# Designing a minibinder for a HigA family antidote protein

The target is a bacterial HigA family addiction module antidote protein.

Target sequence: MQTELIPNPHAGETLREDFMKPLRLSQSELAGHLGVSETALADLVRGKRSLTPAMALRLSRYFGNSAEFWLGLQRDYDLMEARRKLEDRIALRVQPRELVPA

Starting binder sequence: MKLEIPVLEKAKDGKSFYFSFPEIEPKNAGELAEIMEEQLEEAKKLKDNPDDRIMLNAFKRLAKKAIEFVKKKEE

Here is the predicted structure of the unmutated complex.
Amino acid sequence: MQTELIPNPHAGETLREDFMKPLRLSQSELAGHLGVSETALADLVRGKRSLTPAMALRLSRYFGNSAEFWLGLQRDYDLMEARRKLEDRIALRVQPRELVPA
Amino acid sequence: MKLEIPVLEKAKDGKSFYFSFPEIEPKNAGELAEIMEEQLEEAKKLKDNPDDRIMLNAFKRLAKKAIEFVKKKEE
Repeated sequence: MQTELIPNPHAGETLREDFMKPLRLSQSELAGHLGVSETALADLVRGKRSLTPAMALRLSRYFGNSAEFWLGLQRDYDLMEARRKLEDRIALRVQPRELVPA
Repeated sequence: MKLEIPVLEKAKDGKSFYFSFPEIEPKNAGELAEIMEEQLEEAKKLKDNPDDRIMLNAFKRLAKKAIEFVKKKEE
């Protein structure tokens, strides 16, 4: 039986559910406040676009939490996506380095 | 049924939560719900900054999705 995969959480869901909805911010309003296109913000919110360092800085400035929080969400998402897609192939092509005592 | 489920873990520096996705095999949706509630209660004991609350909310959303997924498979 194959292991079932629960959706990998994207930073866009966090932005939508924990910030925009509680604060009653539309995508149009927030895009204006952040100085980004409405399309870029919509794609982020839907999980179609990565949260870049530039966006993390804009979100941090506007909402007051750290840019590292936002980038951490994206890092965790990217690493898990890579594990799900690539880990078996990487294990075939790359072997652990032999440990050498100091 | 085997599932990769989200678990909130506290980073080694004690400052932030992150997700890990261990594989578990709950007997049914009820057992999964108990497992997820235990994880939530443990995470609440470790919460110490505003960003942790946001991570707890993300965990709750994922737990609900996982439980609903298992319920569908039971039908």

All structures and outcomes here are computed predictions, not measurements of affinity.

## Round 1: Phe69Val

The binder's Phe69, in its second helix, rests against the target's Glu4 and Ile6. What happens when it shrinks to valine?

The variant ranks better and becomes the reference, the design on which the next mutations are made. Val69 keeps the contact with target Glu4, and binder Lys73 gains a salt bridge to that residue. Removing the ring may let the helix settle closer.

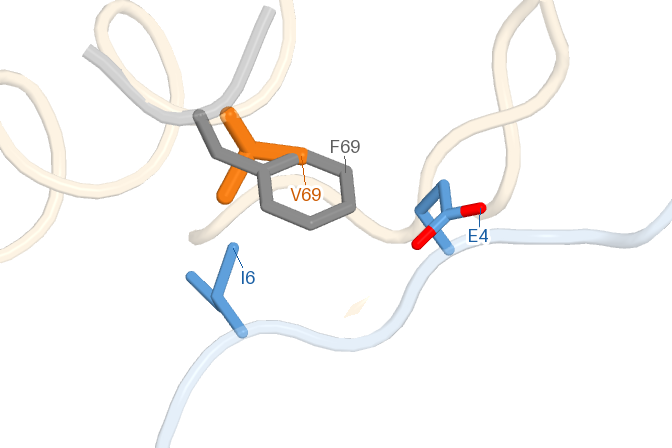
Phe69Val beside target Glu4 and Ile6, with the old side chain gray, the new one orange and target residues blue. These views use one predicted model apiece and draw its polar contacts as dashes; the text goes by what most predictions agree on, which may be fewer bonds.

## Round 2: Phe21Leu/Asp51Glu

Binder Phe21, in a loop, touches target Ile6, Pro9 and Met80, while Asp51, in the second helix, hydrogen-bonds to target Asn65 and touches target Phe69. How do leucine and glutamate compare?

The pair scores above the reference and replaces it. Leu21 lies against target Met80 and Arg84, and the longer Glu51 hydrogen-bonds to target Ser66, including its backbone. Binder Glu4 also gains backbone hydrogen bonds with target Ile6 and Arg84. Either mutation could be responsible.

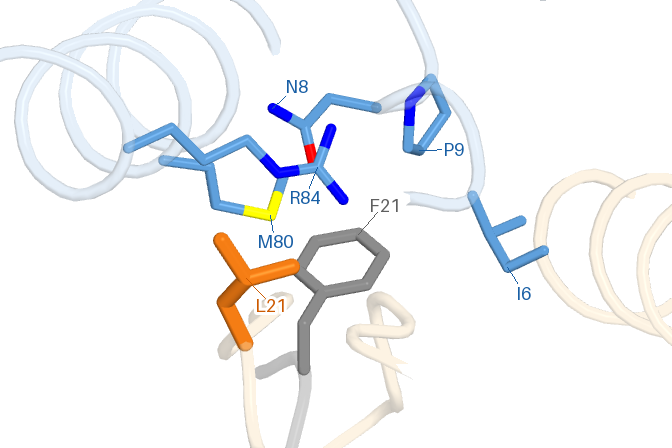
Phe21Leu with target Ile6, Asn8, Pro9, Met80 and Arg84.

## Round 3: Leu3Lys/Glu4Leu

In the binder's N-terminal loop, Leu3 touches target Glu4. Binder Glu4 pairs its backbone with target Glu4 and Ile6, touches Leu5, and forms a salt bridge with Arg84. What do lysine and leucine do here?

Computed binding goes down. Lys3 only grazes target Thr3, and Leu4 still reaches target Arg84 but loses the salt bridge and backbone pairing. Binder Lys2 loses its pairing too, suggesting that the whole segment loosens.

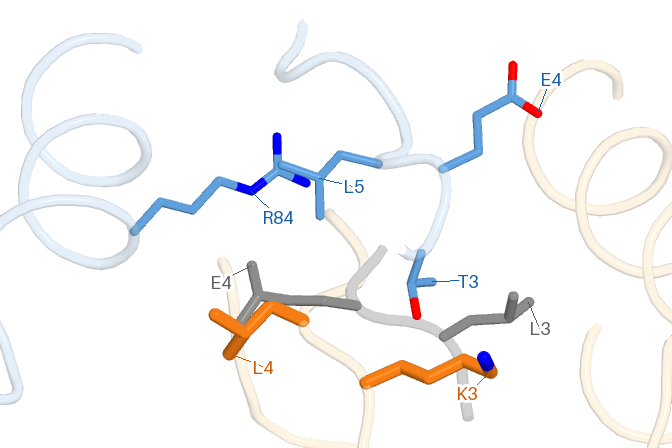
Leu3Lys/Glu4Leu with target Thr3, Glu4, Leu5 and Arg84.

## Round 4: Lys44Glu/Ile54Leu

Binder Lys44, in the first helix, has no lasting target contact. Ile54, in the second, sits against target Asp18, Phe19 and Phe69. Do a charge reversal and an isomer swap matter?

This design ranks better and is the new reference. Glu44 stays clear of the target, Leu54 has the same partners, and binder Asn57 adds contact with target Asp18. The contacts explain little, though leucine generally suits helices better than isoleucine.

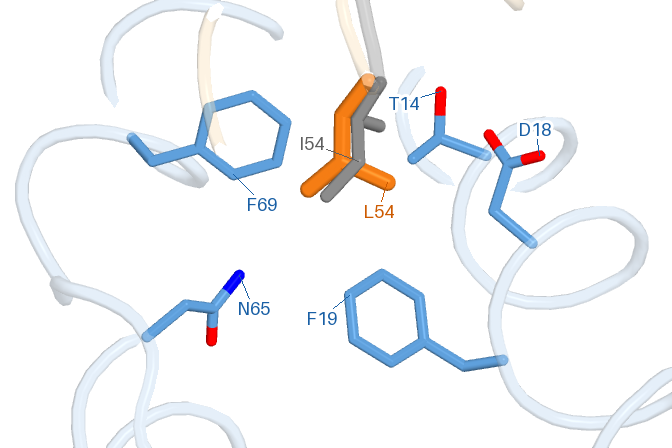
Ile54Leu with target Thr14, Asp18, Phe19, Asn65 and Phe69.

## Round 5: Glu4Ala/Leu21Phe

Binder Glu4 holds the salt bridge to target Arg84, and Leu21 touches both that arginine and Met80. What follows from alanine at 4 and phenylalanine at 21?

The variant scores far below the reference, with no reliably predicted complex. Alanine cannot form the salt bridge, a plausible cause, although the ring may contribute.

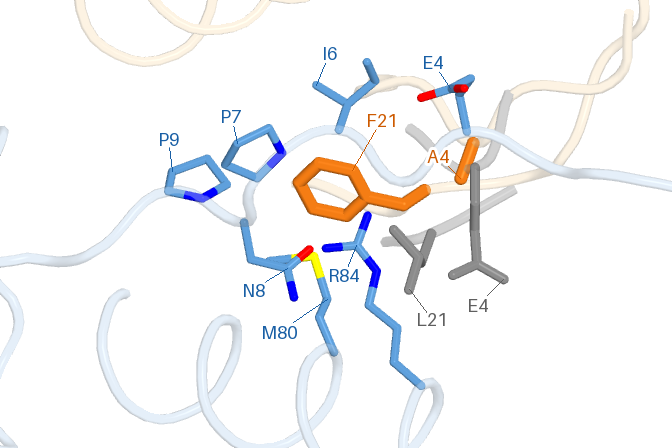
Glu4Ala/Leu21Phe laid onto the earlier pose, near target Glu4, Ile6, Pro9, Met80 and Arg84.

## Round 6: Leu3Phe/Leu21Pro

Binder Leu3 lies against target Glu4, and Leu21 against target Met80 and Arg84. How do phenylalanine and proline fare?

They rank far worse, and the binder's placement becomes uncertain. Proline could distort the loop, or the ring could crowd the target's N-terminal segment.

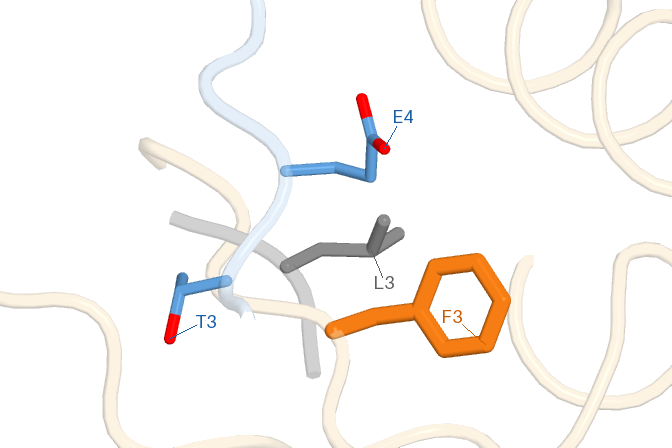
Leu3Phe laid onto the earlier pose, beside target Thr3 and Glu4.

## Round 7: Glu4Gln

Binder Glu4 combines backbone hydrogen bonds with a salt bridge to target Arg84. What does a neutral side chain of similar shape do?

Computed binding goes down sharply, leaving no trustworthy pose. Glutamine can still hydrogen-bond, so this lone mutation suggests that the negative charge itself matters.

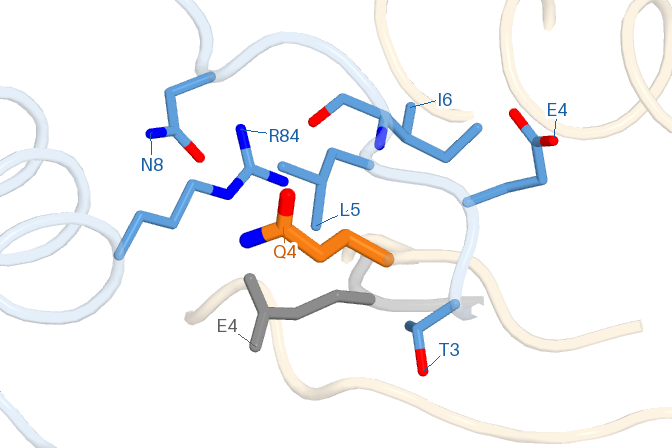
Glu4Gln laid onto the earlier pose, near target Thr3, Glu4, Leu5, Ile6 and Arg84.

## Round 8: Glu4Val/Phe19Leu

Binder Phe19, on the second strand, touches target Pro9, Asp76 and Met80, while Glu4 pairs with target Arg84. What if both become aliphatic?

The result ranks far worse, without a dependable docking position. Losing the acid may be enough, so leucine at 19 cannot be judged separately.

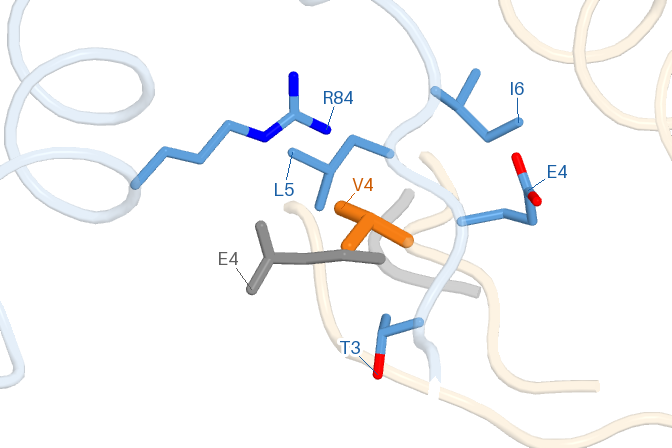
Glu4Val laid onto the earlier pose, near target Thr3, Glu4, Leu5, Ile6 and Arg84.

## Round 9: Leu21Gln/Lys65Leu

Binder Leu21 covers target Met80 and Arg84, and Lys65, in the second helix, forms a salt bridge with target Glu13. What comes of making the first polar and the second nonpolar?

The design scores far below the reference, and no convincing complex emerges. Leucine cannot pair with the acid, and glutamine probably suits the methionine less well.

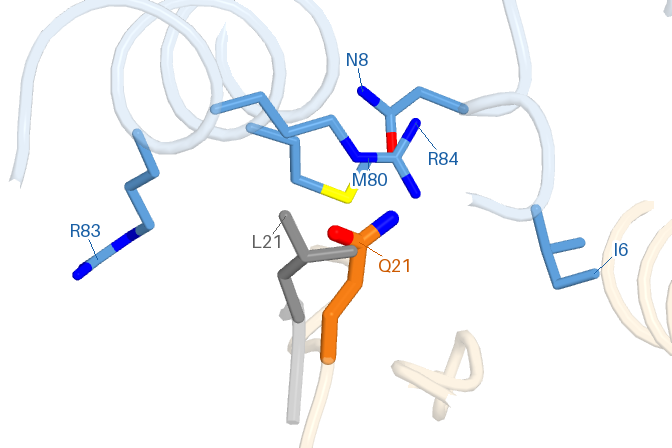
Leu21Gln laid onto the earlier pose, near target Ile6, Asn8, Met80, Arg83 and Arg84.

## Round 10: Leu21Phe/Glu51Asp

Binder Leu21 meets target Met80 and Arg84, while Glu51 hydrogen-bonds to target Ser66 and touches target Phe69. How do the starting residues perform now?

They rank worse. Phe21 touches target Pro9 and Met80 but misses Arg84, and Asp51 keeps one hydrogen bond to target Ser66 but loses the one to its backbone. Binder Ile5 and Pro6 also lose target Ile6. This agrees with round 2, again without separating the mutations.

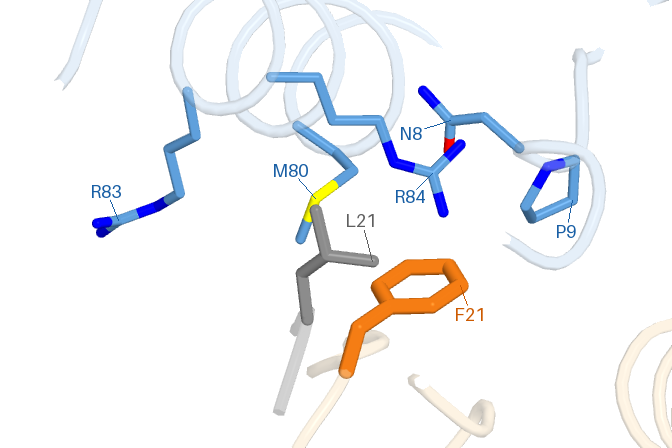
Leu21Phe with target Asn8, Pro9, Met80, Arg83 and Arg84.

## Round 11: Pro6Met/Leu54Glu

Binder Pro6, in the N-terminal loop, nestles among target Ile6, Asn8, Pro9 and Met80. Leu54 touches target Asp18, Phe19 and Phe69. What is the effect of methionine and glutamate?

Computed binding goes down steeply, and the pose is unresolved. Glu54 would put a charge beside two aromatic rings and another acid, while Met6 gives up proline's rigidity. Either could be costly.

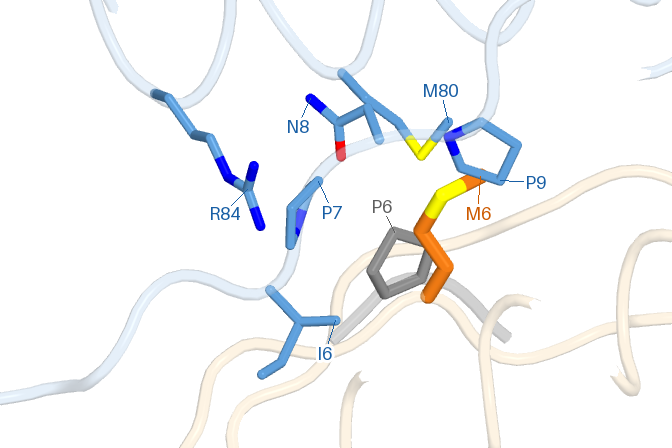
Pro6Met laid onto the earlier pose, near target Ile6, Pro7, Asn8, Pro9, Met80 and Arg84.

## Round 12: Leu3Tyr/Glu23Gln

Binder Leu3 contacts target Glu4, and Glu23, in a loop, hydrogen-bonds to target Thr3. Where do tyrosine and glutamine leave the design?

It ranks far worse, with no reliable placement. Glutamine could in principle keep the hydrogen bond, which casts suspicion on the ring, as in round 6, but neither mutation is isolated.

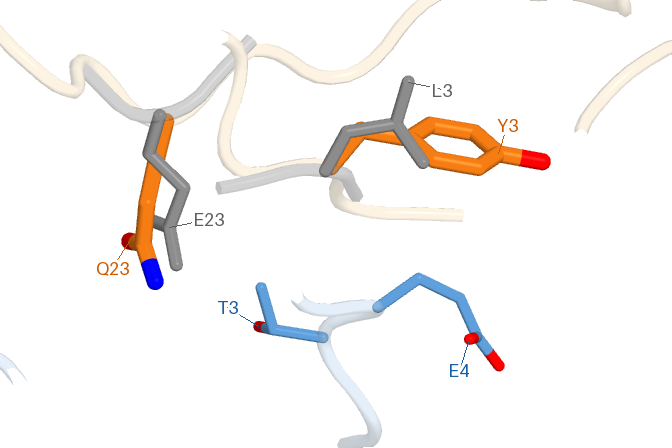
Leu3Tyr/Glu23Gln laid onto the earlier pose, beside target Thr3 and Glu4.

## Round 13: Asn57Asp/Val69Ala

On the binder's second helix, Asn57 hydrogen-bonds to target Asp18, and Val69 now touches target Glu4 and Ile6. What happens with aspartate and alanine?

The pair scores far below the reference and yields no credible complex. Asp57 would face a like charge, and alanine may be too small to reach target Ile6.

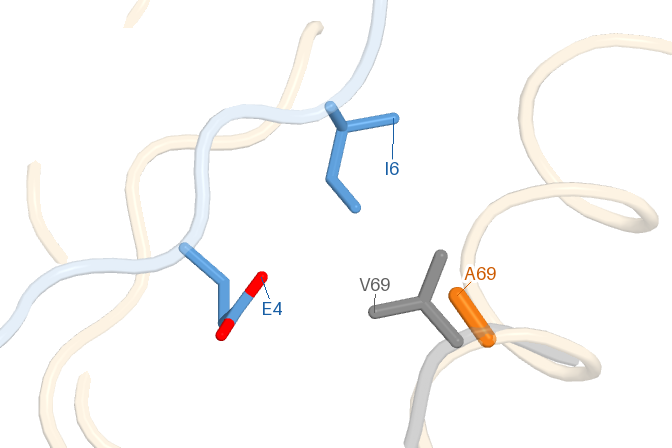
Val69Ala laid onto the earlier pose, beside target Glu4 and Ile6.

## Round 14: Met1Gln/Pro6Glu

Binder Met1 touches target Glu4, and Pro6 sits among target Ile6, Asn8, Pro9 and Met80. How does the design respond to two polar replacements?

It ranks far worse, and its position on the target is uncertain. A charge probably fits poorly in the largely nonpolar site around Pro6, though Gln1 may share the blame.

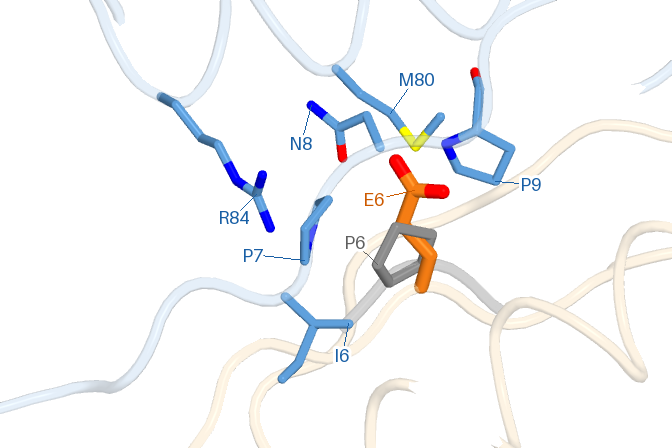
Pro6Glu laid onto the earlier pose, near target Ile6, Pro7, Asn8, Pro9, Met80 and Arg84.

## Round 15: Lys2Gly/Leu62His

Binder Lys2 touches target Met1 and Thr3 and pairs its backbone with target Glu4. Leu62, in the second helix, contacts target Ile6 and Pro9. What do glycine and histidine bring?

Computed binding goes down by a wide margin, with no settled pose. Glycine may make the paired segment too flexible, and histidine brings polarity to a hydrophobic contact.

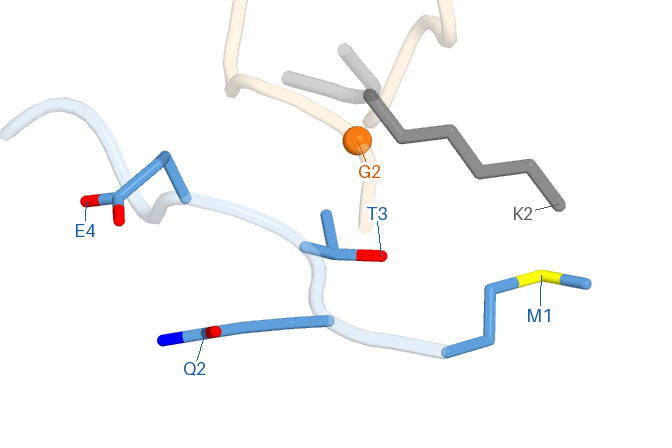
Lys2Gly laid onto the earlier pose, near target Met1, Gln2, Thr3 and Glu4.

## Round 16: Glu23Arg/Glu51Phe

Binder Glu23 hydrogen-bonds to target Thr3, and Glu51 to target Ser66. What if these acids become arginine and phenylalanine?

The variant scores far below the reference and cannot be placed with confidence. Phenylalanine cannot make the bonds to the serine, and arginine reverses the charge beside the threonine. Both may contribute.

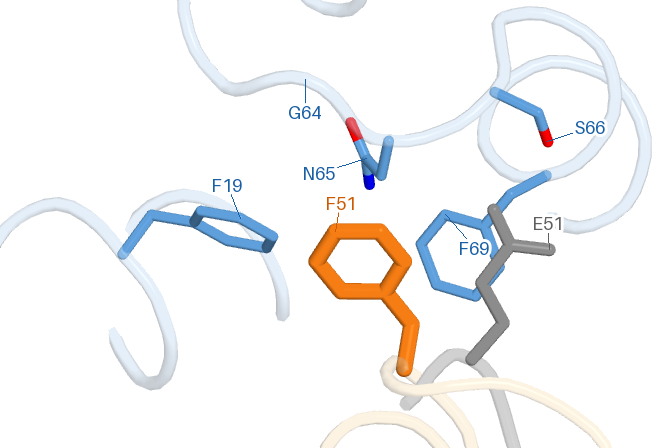
Glu51Phe laid onto the earlier pose, near target Phe19, Gly64, Asn65, Ser66 and Phe69.

## Round 17: Lys65Val

Binder Lys65 has one target partner, Glu13, through a salt bridge. How does valine compare?

It ranks far worse, with no dependable complex predicted. Valine is a weaker helix former, but helix-friendly leucine also fared badly in round 9's pair, so the lost charge is the likelier common cause.

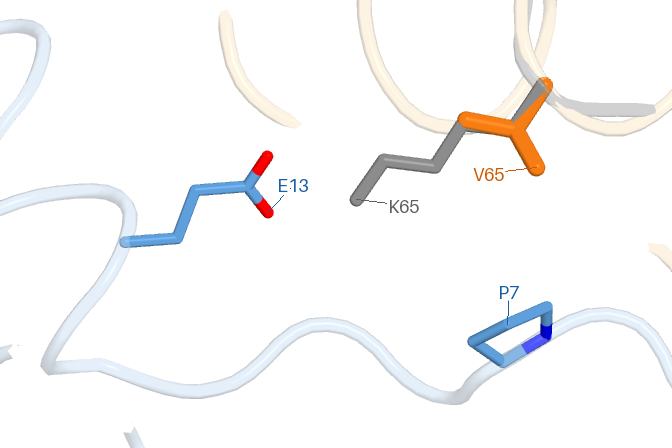
Lys65Val laid onto the earlier pose, beside target Pro7 and Glu13.

## Round 18: Phe19Tyr/Met55Lys

Binder Phe19 touches target Pro9, Asp76 and Met80, with a backbone hydrogen bond to Asp76. Met55, in the second helix, lies against target Phe69 and Leu73. What do a hydroxyl and a positive charge change?

Computed binding goes up, making this the reference. Tyr19 keeps target Pro9 and Met80 but loses Asp76. Lys55 retains both hydrophobic contacts and forms a salt bridge with target Asp76. That bridge may outweigh the nearby like charge of target Arg75 and the loss of binder Lys73's salt bridge, though tyrosine could also help.

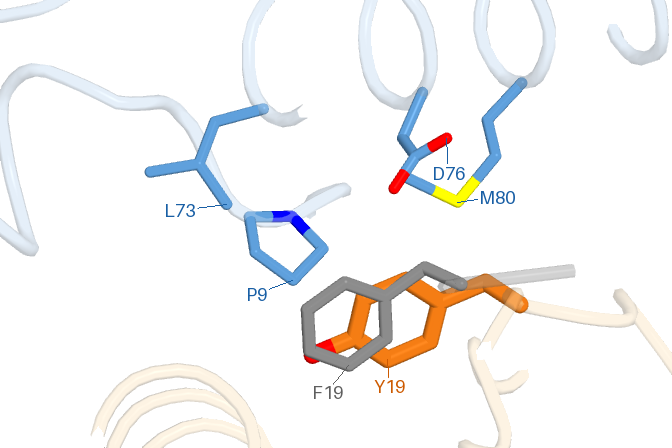
Phe19Tyr with target Pro9, Leu73, Asp76 and Met80.

## Round 19: Glu4Gln/Tyr19Phe

Binder Glu4 still forms its salt bridge with target Arg84, and Tyr19 touches target Pro9 and Met80. How do glutamine and phenylalanine fare in this background?

They score below the reference, which stays. Gln4 keeps the backbone pairing but offers target Arg84 hydrogen bonds in place of the salt bridge. Phe19 has the same partners as tyrosine, and binder Lys73 regains its bridge to target Glu4. The missing charge is the likely cost. Unlike in round 7, a pose survives, perhaps supported by Lys55.

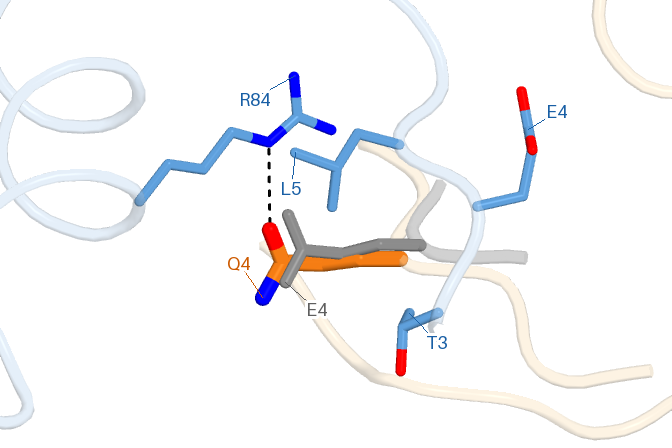
Glu4Gln with target Thr3, Glu4, Leu5 and Arg84.

## The final design

The best design comes from round 18 and carries Phe19Tyr/Phe21Leu/Lys44Glu/Asp51Glu/Ile54Leu/Met55Lys/Phe69Val. It ranks far better than the start, and its interface is predicted with confidence.

Final binder sequence: MKLEIPVLEKAKDGKSFYYSLPEIEPKNAGELAEIMEEQLEEAEKLKDNPEDRLKLNAFKRLAKKAIEVVKKKEE

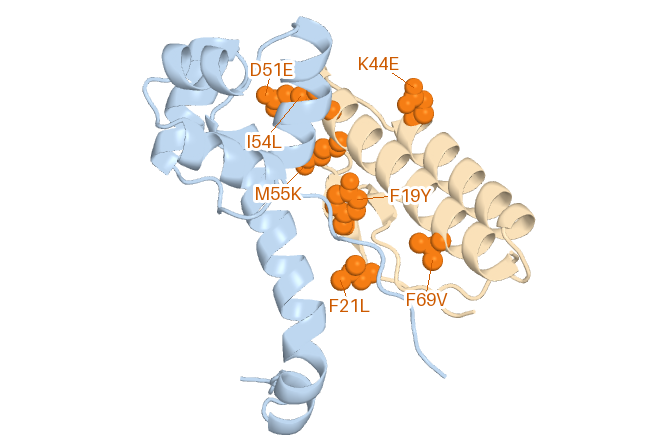
The final complex, with the target pale blue, the binder pale orange and side chains that differ from the start as orange spheres.

## What this target wants from a binder

The predictions favor a binder whose residues 2 and 4 pair backbone to backbone with the target's N-terminal segment. The clearest side-chain preferences, each tested by a lone mutation, are glutamate at 4 for target Arg84, lysine at 65 for target Glu13, and valine over phenylalanine at 69.

The remaining preferences rest on paired mutations or modelled contacts. Binder Pro6, an aromatic ring at 19, Leu21 and Leu62 cover the nonpolar surface formed by target Ile6, Pro9 and Met80, while Leu54 meets target Phe19 and Phe69. Around these, binder Glu51 hydrogen-bonds to target Ser66, Lys55 pairs with Asp76, Asn57 bonds to Asp18, and Arg61 bridges Glu13 and Asp18.

The predictions disfavor removing the charge at binder position 4 or 65. More tentatively, they argue against rings at 3, glycine at 2, replacing Pro6 or Glu23, polar residues at 21 or 62, a nonpolar ring at 51, and acids at 54 or 57, beside target Asp18.